We start with an antibody Fv that sits with both its heavy and light chains against a DUF1904 family protein from Eubacteriales.

The target sequence is: MPHLRVRGMKEEELVEISKDLLDEMVRIIEVPRDHFTLEHVHSTFVYDGQTDANRYPFVDVLWFDRDHLMDEVAKTITSIIKRFDYEDVAVYFTNLKKNQYFENGKHF

The starting design is: VH: QVQLVQSGAEVKKPGASVKVSCKASGYSLTYHYIHWVRQAPGQGLEWMGWISLKSGAANYTQMFQGRVTMTRDTSISTAYMEVSRLRSDDTAVYYCARYIYDPDSKEYTVVWGKGTTVTVSS VL: QSALTQPPSASGSPGQSVTISCTGTSSDVGFRGYVSWYQQHPGKAPKLMIYEVSKRPSGVPDRFSGSKSGNTASLTVSGLQAEDEADYYCSSINMFSEWVFGGGTKLTVL

Co-folded model of the target and the binder:
């Protein structure tokens, strides 16, 4: 189950691309569409006394061991987000450990 | 239309190895994984793991780790599955399969090879 | 390993309906909505009858239907015909993207 967490872009922008983004993630990762979760994080970037002067989309991809896909996933996410003229887009990957993941109070 | 073409039946002795091939034909490399599933006579389906045709990365179920090796040849769109130190209870039909996702229809379906019968007898 | 539990057999007469159950866990059948059903005739590869719990691939008749409640999925075959006599397997993709299968149900048309 991949979880995508997005900050540094507008909620409505993420909503607009969300269907295309999930279509591409299903194609690349080969995980059922409803196994994905997509989260928009409301955030304020702060730099040198100013808010959002250096804001850019930052995507966390949390998944169970798909390291061989990182390059293609990162490039695809970046390409889709850049439809909104962002100059910089960051994608970072975090491998989840099965014994540390709990759902409804239980882990696997 | 995607088809998975498997190699022919094999007869082996205990302790030998067998290598089964699975060629993807009539299709692009849009999808990365070939899954392997076996079925012993009169038994159910048993998932063995997957290999990425693109990267060569493979994942095995714990039952099959140490005896199963999955490889691929991207130039001919072919996945391979090899079982070493064969036992009589490795007698089974070995299938390859892959998911096909159609983003227009949102169909997430599967294509199966016809199977490769491996018989292990002394 | 079989992680999903099916009855070993089911039966019905021509024209009747039969329901086959498939019970898993919260990490597979109970995890989101991906449950599939396969029909297998002797000597043939499995054929996909249902995907995503209740959806039918093109060419599968609508007398095959699927549903799910909690950790249990169901396949219903209505208007039974002789050619429906086969083994039926449920399958899921768990939260780790692993395939899990049921032990199979032999459906007999009486």
């Amino acid at each position: 189950m991949p979880h995508l967490r997005v900050r540094g872009m507008k909620e409505e922008e993420l909503v607009e691309i969300s269907k295309d983004l999930l279509d591409e993630m299903v194609r690349i990762i080969e995980v059922p569409r409803d196994h994905f979760t997509l989260e928009h994080v409301h955030s304020t970037f702060v730099y040198d006394g100013q808010t959002d002067a250096n804001r850019y989309p930052f995507v966390d991809v949390l998944w169970f061991d798909r390291d061989h896909l990182m390059d293609e996933v990162a490039k695809t996410i970046t390409s889709i987000i850049k439809r909104f003229d962002y100059e910089d887009v960051a994608v970072y990957f975090t491998n989840l450990k099965k014994n540390q993941y709990f759902e409804n109070g239980k882990h696997f | 239309q995607v088809q998975l073409v498997q190699s022919g039946a094999e007869v082996k002795k205990p302790g030998a190895s067998v290598k089964v091939s699975c060629k993807a034909s009539g299709y692009s490399l849009t999808y990365h994984y070939i899954h392997w599933v076996r079925q012993a006579p009169g038994q159910g389906l048993e998932w063995m793991g997957w290999i990425s045709l693109k990267s060569g990365a493979a994942n095995y179920t714990q039952m099959f780790q140490g005896r199963v090796t999955m490889t691929r040849d991207t130039s001919i769109s072919t996945a391979y599955m090899e079982v070493s130190r064969l036992r009589s209870d490795d007698t089974a039909v070995y299938y390859c399969a892959r998911y096909i996702y159609d983003p227009d229809s949102k169909e997430y379906t599967v294509v199966w090879g016809k199977g490769t019968t491996v018989t292990v007898s002394s | 390993q079989s992680a999903l539990t099916q009855p070993p057999s089911a039966s019905g007469s021509p024209g009747q309906s039969v329901t086959i159950s498939c019970t898993g866990t919260s990490s597979d059948v109970g995890f989101r909505g991906y449950v599939s059903w396969y029909q297998q005739h002797p000597g043939k590869a499995p054929k996909l009858m249902i995907y995503e719990v209740s959806k039918r691939p093109s060419g599968v008749p609508d007398r095959f239907s699927g549903s799910k409640s909690g950790n249990t999925a169901s396949l219903t075959v209505s208007g039974l015909q002789a050619e429906d006599e086969a083994d039926y397997y449920c399958s899921s993709i768990n939260m780790f993207s692993e395939w899990v299968f049921g032990g199979g149900t032999k459906l007999t048309v009486l």

All structures here are computed, and every outcome is a prediction from the modelled interface rather than a measurement. Numbering is sequential along each chain. Antibody residues are labelled heavy or light, and all others belong to the target.

The heavy chain covers target Asp23, Glu30 and the helix carrying His68. The light chain lies over Pro32 to His35 and reaches Phe64, Arg66, Lys98 and Phe108. We compare each mutant with the best design so far, called the reference.

Heavy T30D + heavy K106A + light Y34I is predicted to be severely damaging. In the reference, heavy Thr30 rests against Arg27, heavy Lys106 forms a salt bridge with Asp23, and light Tyr34 covers Pro32. The mutant cannot be placed reliably, so we cannot tell which change matters.

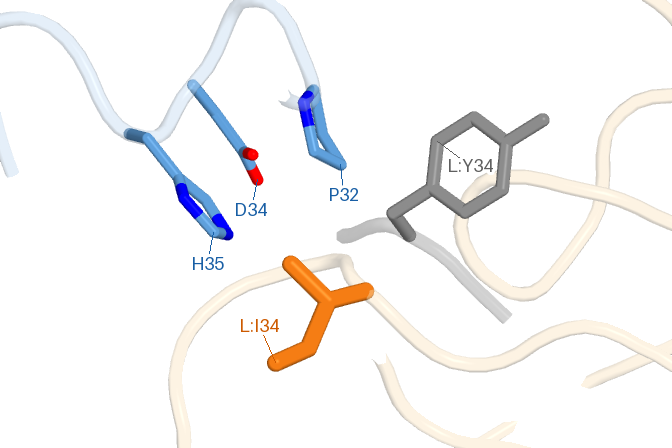
Light Y34I near target Pro32, Asp34 and His35, with the old side chain gray, the new one orange and target residues blue. Here and below, any dashes link polar atoms that lie close in one sampled model; the text follows the consensus of the predictions, so the two can differ.

With heavy W50R + light F96A, computed binding drops sharply. Gone are the heavy tryptophan against His68 and the light phenylalanine among Phe64, Lys98 and Phe108. Lost packing may contribute, but there is no dependable model to inspect.

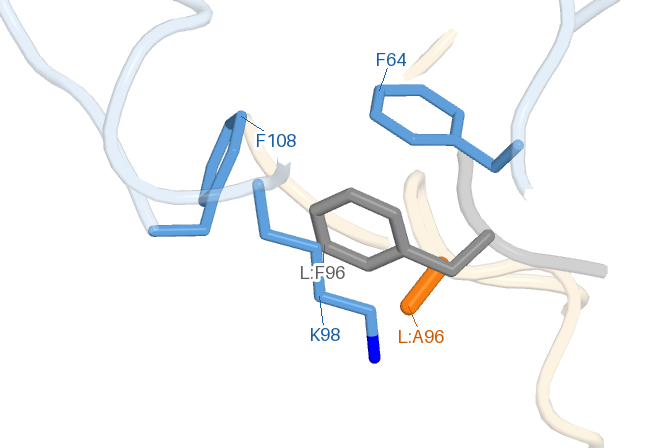
Light F96A, overlaid on the reference pose, with target Phe64, Lys98 and Phe108.

Heavy W50Q + heavy Y101K + light I93S is expected to reduce affinity greatly. Heavy Trp50 again gives up its ring, as does heavy Tyr101, which hydrogen-bonds to Asp23 and Arg33. Light Ile93, against Pro32 and His35, becomes small and polar. Where the replacements sit is uncertain.

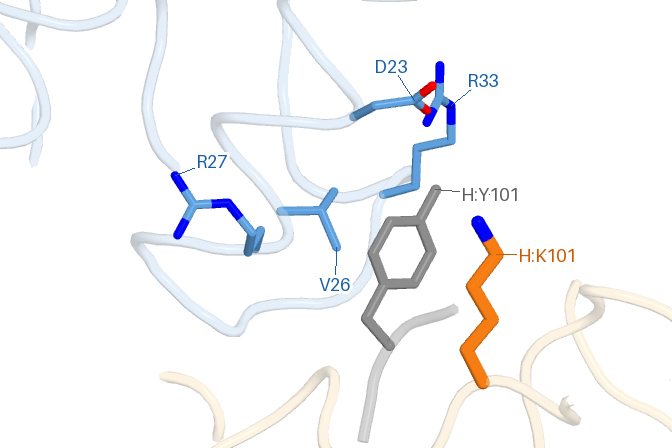
Heavy Y101K with target Asp23, Val26, Arg27 and Arg33.

Heavy Y33N + light F96Y is predicted to weaken binding drastically. Heavy Tyr33 lies against Glu30 and hydrogen-bonds to Arg66 and His68, a span asparagine probably cannot cover. But light position 96 also gains a hydroxyl, and the unreliable model cannot separate the effects.

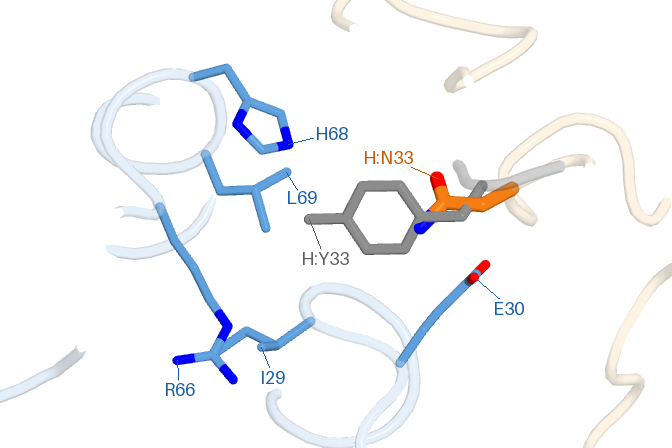
Heavy Y33N with target Glu30, Arg66 and His68.

Heavy S52H is predicted to be advantageous and becomes the reference. Serine only grazes His68, whereas histidine packs against both His68 and Leu69, suggesting that the ring fills spare room beside this helix. Elsewhere, heavy His32 loses its hydrogen bonds, while the backbones of light Tyr34 and light Met95 gain bonds to Asp34 and Arg66, respectively.

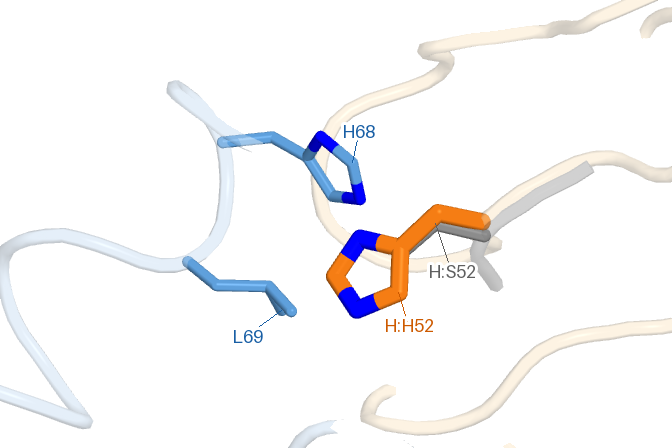
Heavy S52H with target His68 and Leu69.

Heavy Y99N leaves computed binding about level, so the reference stays. Packing against Glu30 dwindles, and light Tyr34 loses its backbone bond to Asp34. Neither contact appears essential.

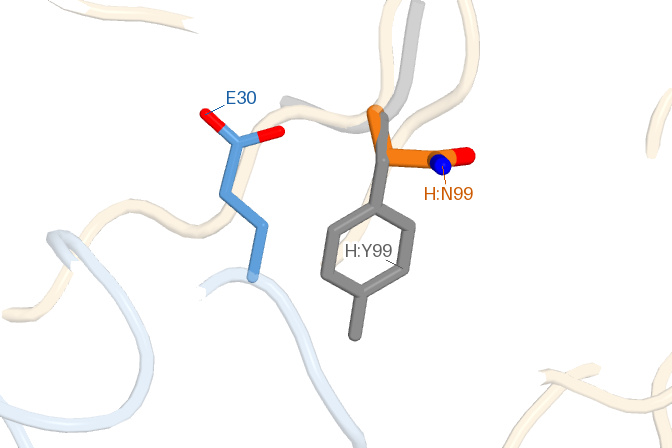
Heavy Y99N beside target Glu30.

For heavy Y33I + heavy Y99D + light R32Y, the prediction is a large loss of binding. No trustworthy placement emerges. Isoleucine cannot reproduce heavy Tyr33's hydrogen bond to His68, and heavy Asp99 might repel Glu30, though the light mutation may also contribute.

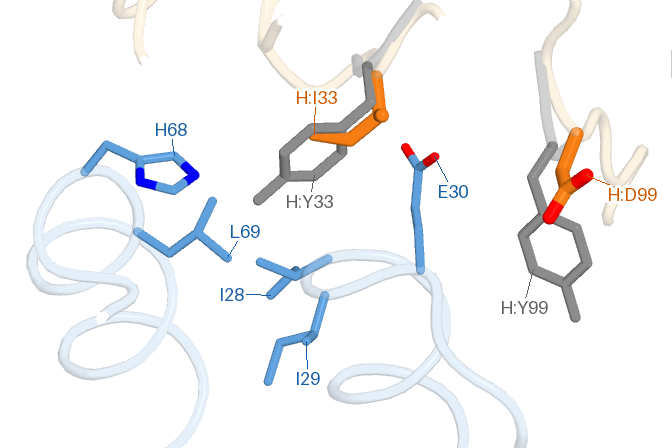
Heavy Y33I + heavy Y99D, overlaid on the reference pose, with target Glu30, His68 and Leu69.

Heavy Y101D + light F96E is predicted to be highly damaging. Acids replace the rings that meet Arg27 on the heavy side and Phe64, Lys98 and Phe108 on the light side. Burying those charges could be costly despite the basic neighbours, but the geometry is too uncertain to say.

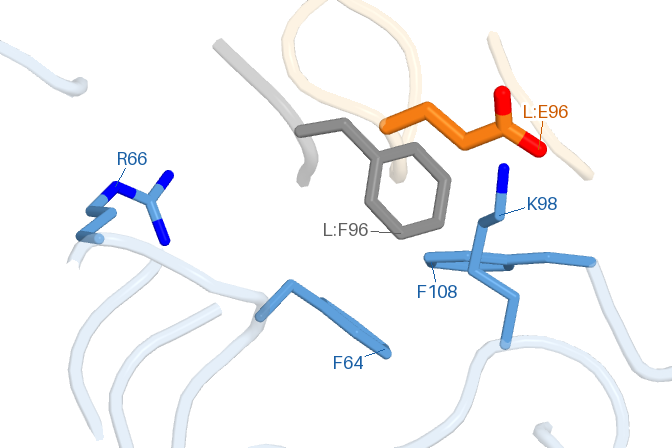
Light F96E with target Phe64, Arg66, Lys98 and Phe108.

Light I93V is predicted to be tolerated, without displacing the reference. Valine packs against Pro32 and His35 and keeps the backbone bond to His35, so a slightly shorter branched side chain seems sufficient here.

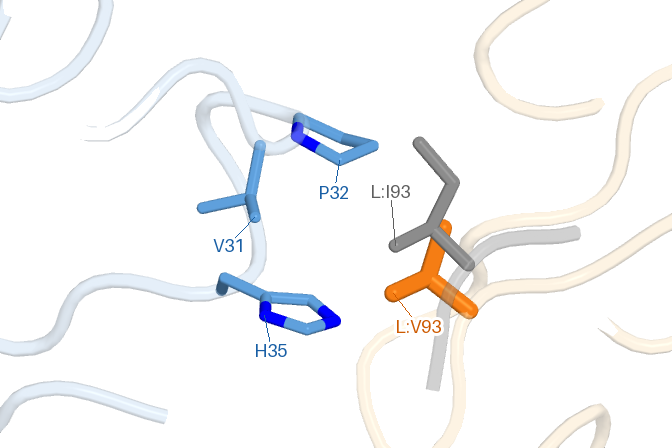
Light I93V with target Val31, Pro32 and His35.

With light R32Y alone, computed binding goes down. The arginine only skims a patch that includes Asp34 and Glu103. Tyrosine packs against Glu103 and makes a backbone bond to His35, but light Met95 loses Glu103 and light Tyr34 loses its bond to Asp34. A positive charge may suit this acidic neighbourhood better than a ring.

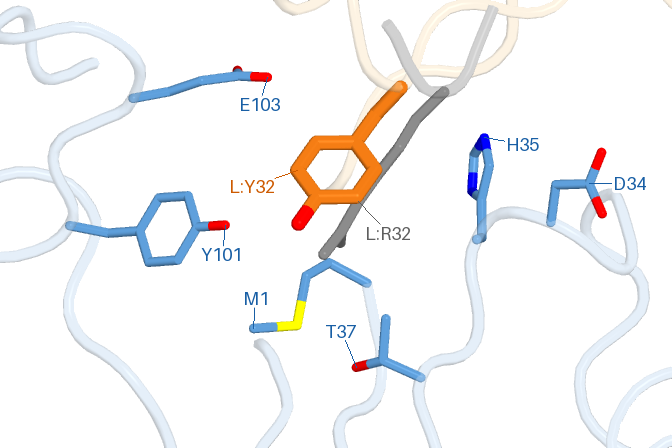
Light R32Y with target Asp34, His35 and Glu103.

Light N94S makes little difference to expected affinity and is not kept. Both side chains merely brush His35, so there is apparently little to lose.

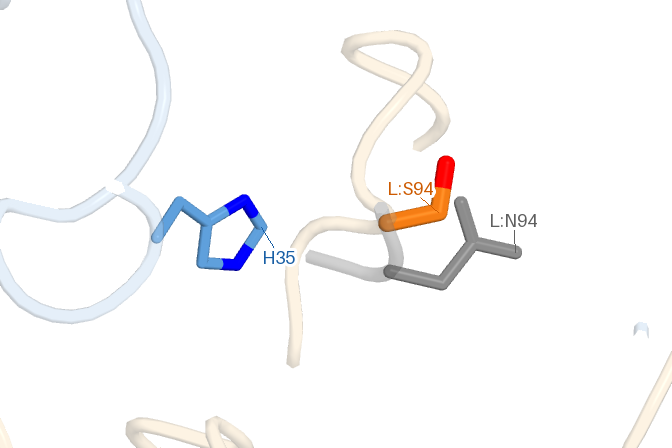
Light N94S beside target His35.

Heavy P103V + light F96N + light S97E is predicted to strengthen binding, and all three carry forward. Heavy Val103 packs against Asp23 and Arg27, where proline had no lasting contact. Light Asn96 gives up Phe64, keeps Lys98 and Phe108, and adds a backbone bond to Lys98.

Light Glu97, meanwhile, turns serine's hydrogen bond with Arg66 into a salt bridge, bonds to the Met1 backbone and lies against Val31 and Phe64. That charge pairing is an attractive explanation, although no mutant isolates it.

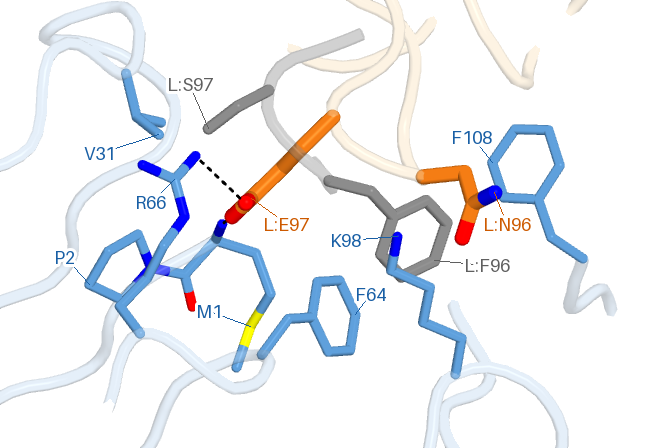
Light S97E + light F96N with target Met1, Phe64, Arg66, Lys98 and Phe108.

Heavy W50H + light N94Y sends computed binding steeply down. Heavy His50 fails to hold tryptophan's contact with His68, while light Tyr94 keeps Phe108 and adds His35. The antibody shifts, and the hydrogen bonds from heavy Tyr33 to Arg66 and heavy Tyr101 to Asp23 disappear. Either lost bulk on one side or added bulk on the other could be responsible.

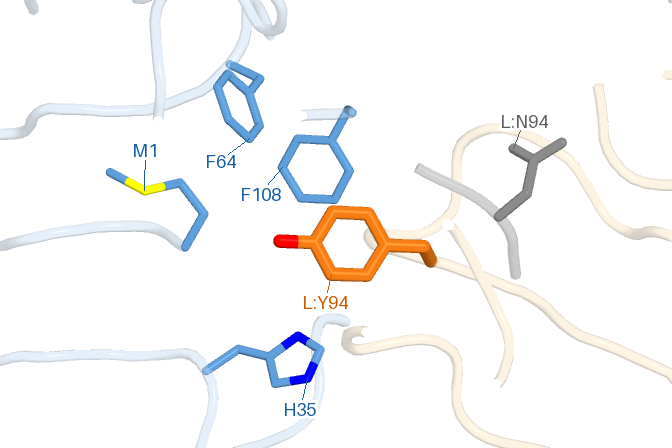
Light N94Y, with the reference overlaid on the mutant pose, near target His35 and Phe108.

Heavy Y33F + light F31V is expected to reduce affinity substantially. Heavy Phe33 still meets Glu30, but without the hydroxyl it loses the bonds to Arg66 and His68. Light Val31 hardly reaches Asp34, where phenylalanine packed against His35 and Glu103. Both losses plausibly count.

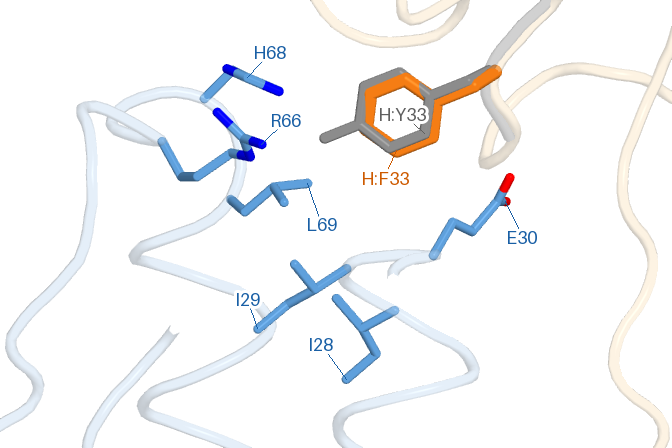
Heavy Y33F with target Glu30, Arg66, His68 and Leu69.

With heavy K106R + light G33N, computed binding goes up, giving a new reference. Heavy Arg106 keeps the salt bridge to Asp23 and adds packing against Asp23 and Arg33, which may outweigh sitting near Arg33's like charge. Light Asn33 makes the same backbone bond to Asp34 as glycine, so its share is unclear.

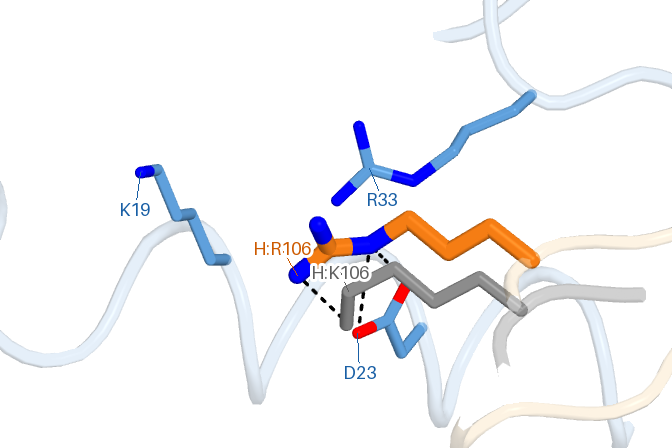
Heavy K106R with target Lys19, Asp23 and Arg33.

Heavy Y99F + light Y34F is expected to enhance affinity, and both join the reference. Each removes a hydroxyl. Light Phe34 stays on Pro32, while heavy Phe99 largely withdraws from Glu30. These contacts do not explain the gain.

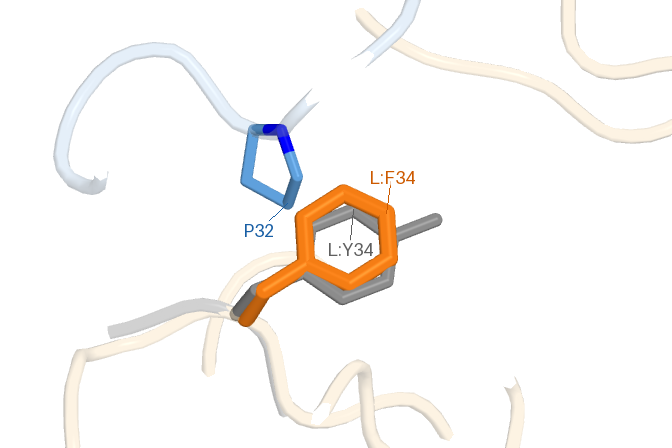
Light Y34F beside target Pro32.

Light S27A is predicted to be neutral, and the serine stays. Either residue rests against Phe108, suggesting that the hydroxyl contributes little.

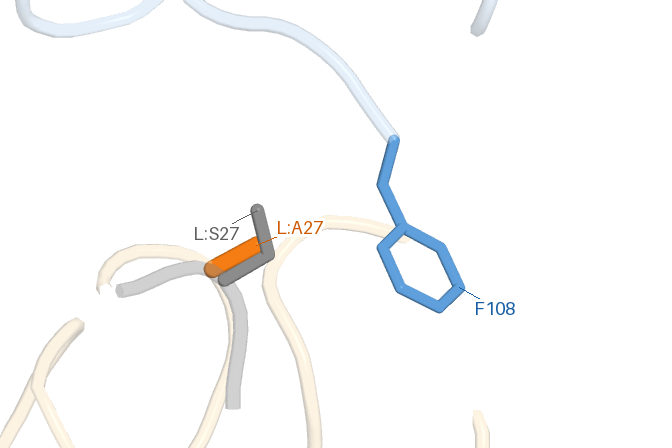
Light S27A beside target Phe108.

Heavy L29D + light R32Y + light I93V is predicted to weaken binding severely. In this reference, light Arg32 forms a salt bridge with Glu103 and bonds to the Asp34 backbone, and tyrosine does neither. The antibody moves, and light Val93 comes away from Pro32 and His35. Heavy position 29 has no persistent target contact either way, though aspartate might disturb its loop.

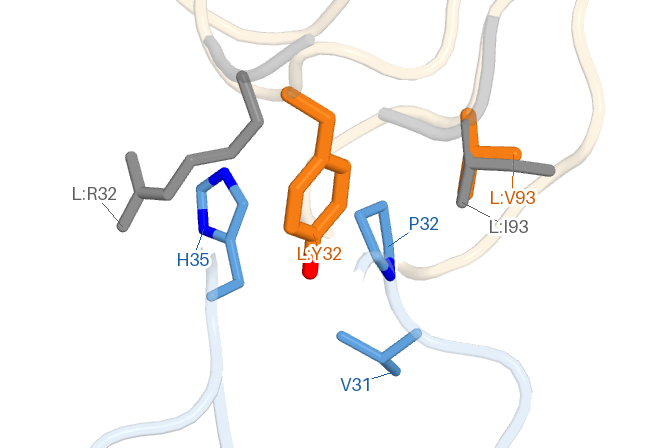
Light R32Y + light I93V, with the reference overlaid on the mutant pose, near target Val31, Pro32 and His35.

The best design overall combines heavy S52H + Y99F + P103V + K106R with light G33N + Y34F + F96N + S97E. Its interface is modelled with confidence, and its predicted binding is far better than at the start.

Its sequence is: VH: QVQLVQSGAEVKKPGASVKVSCKASGYSLTYHYIHWVRQAPGQGLEWMGWIHLKSGAANYTQMFQGRVTMTRDTSISTAYMEVSRLRSDDTAVYYCARFIYDVDSREYTVVWGKGTTVTVSS VL: QSALTQPPSASGSPGQSVTISCTGTSSDVGFRNFVSWYQQHPGKAPKLMIYEVSKRPSGVPDRFSGSKSGNTASLTVSGLQAEDEADYYCSSINMNEEWVFGGGTKLTVL

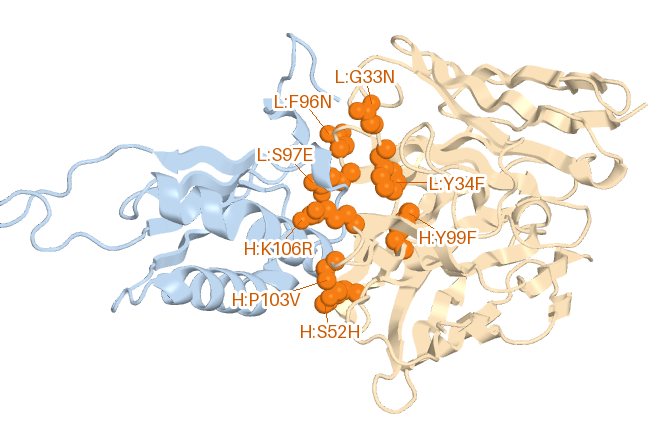
The final complex, with the target pale blue, the binder pale orange and side chains that differ from the start as orange spheres.

So what does this target want? Around His68, the predictions favor rings: heavy Tyr33 with its hydrogen-bonding hydroxyl, heavy Trp50, and heavy His52, the only gain traced to a single mutation. Around Asp23, they favor heavy Tyr101 for hydrogen bonding, heavy Val103 for nonpolar packing and heavy Arg106 for its charge.

On the light chain, they favor complementary charges, with light Arg32 near Asp34 and Glu103, and light Glu97 facing Arg66. Hydrophobic light Phe34 and light Ile93 cover Pro32, light Phe31 meets His35, and light Met95 and light Asn96 lie against Phe108.

The predictions argue against tyrosine at light position 32, and against replacing heavy Tyr33, heavy Trp50 or heavy Tyr101, although those three change only alongside other mutations. There appears to be more freedom at heavy position 99, and for small substitutions at light positions 27, 93 and 94.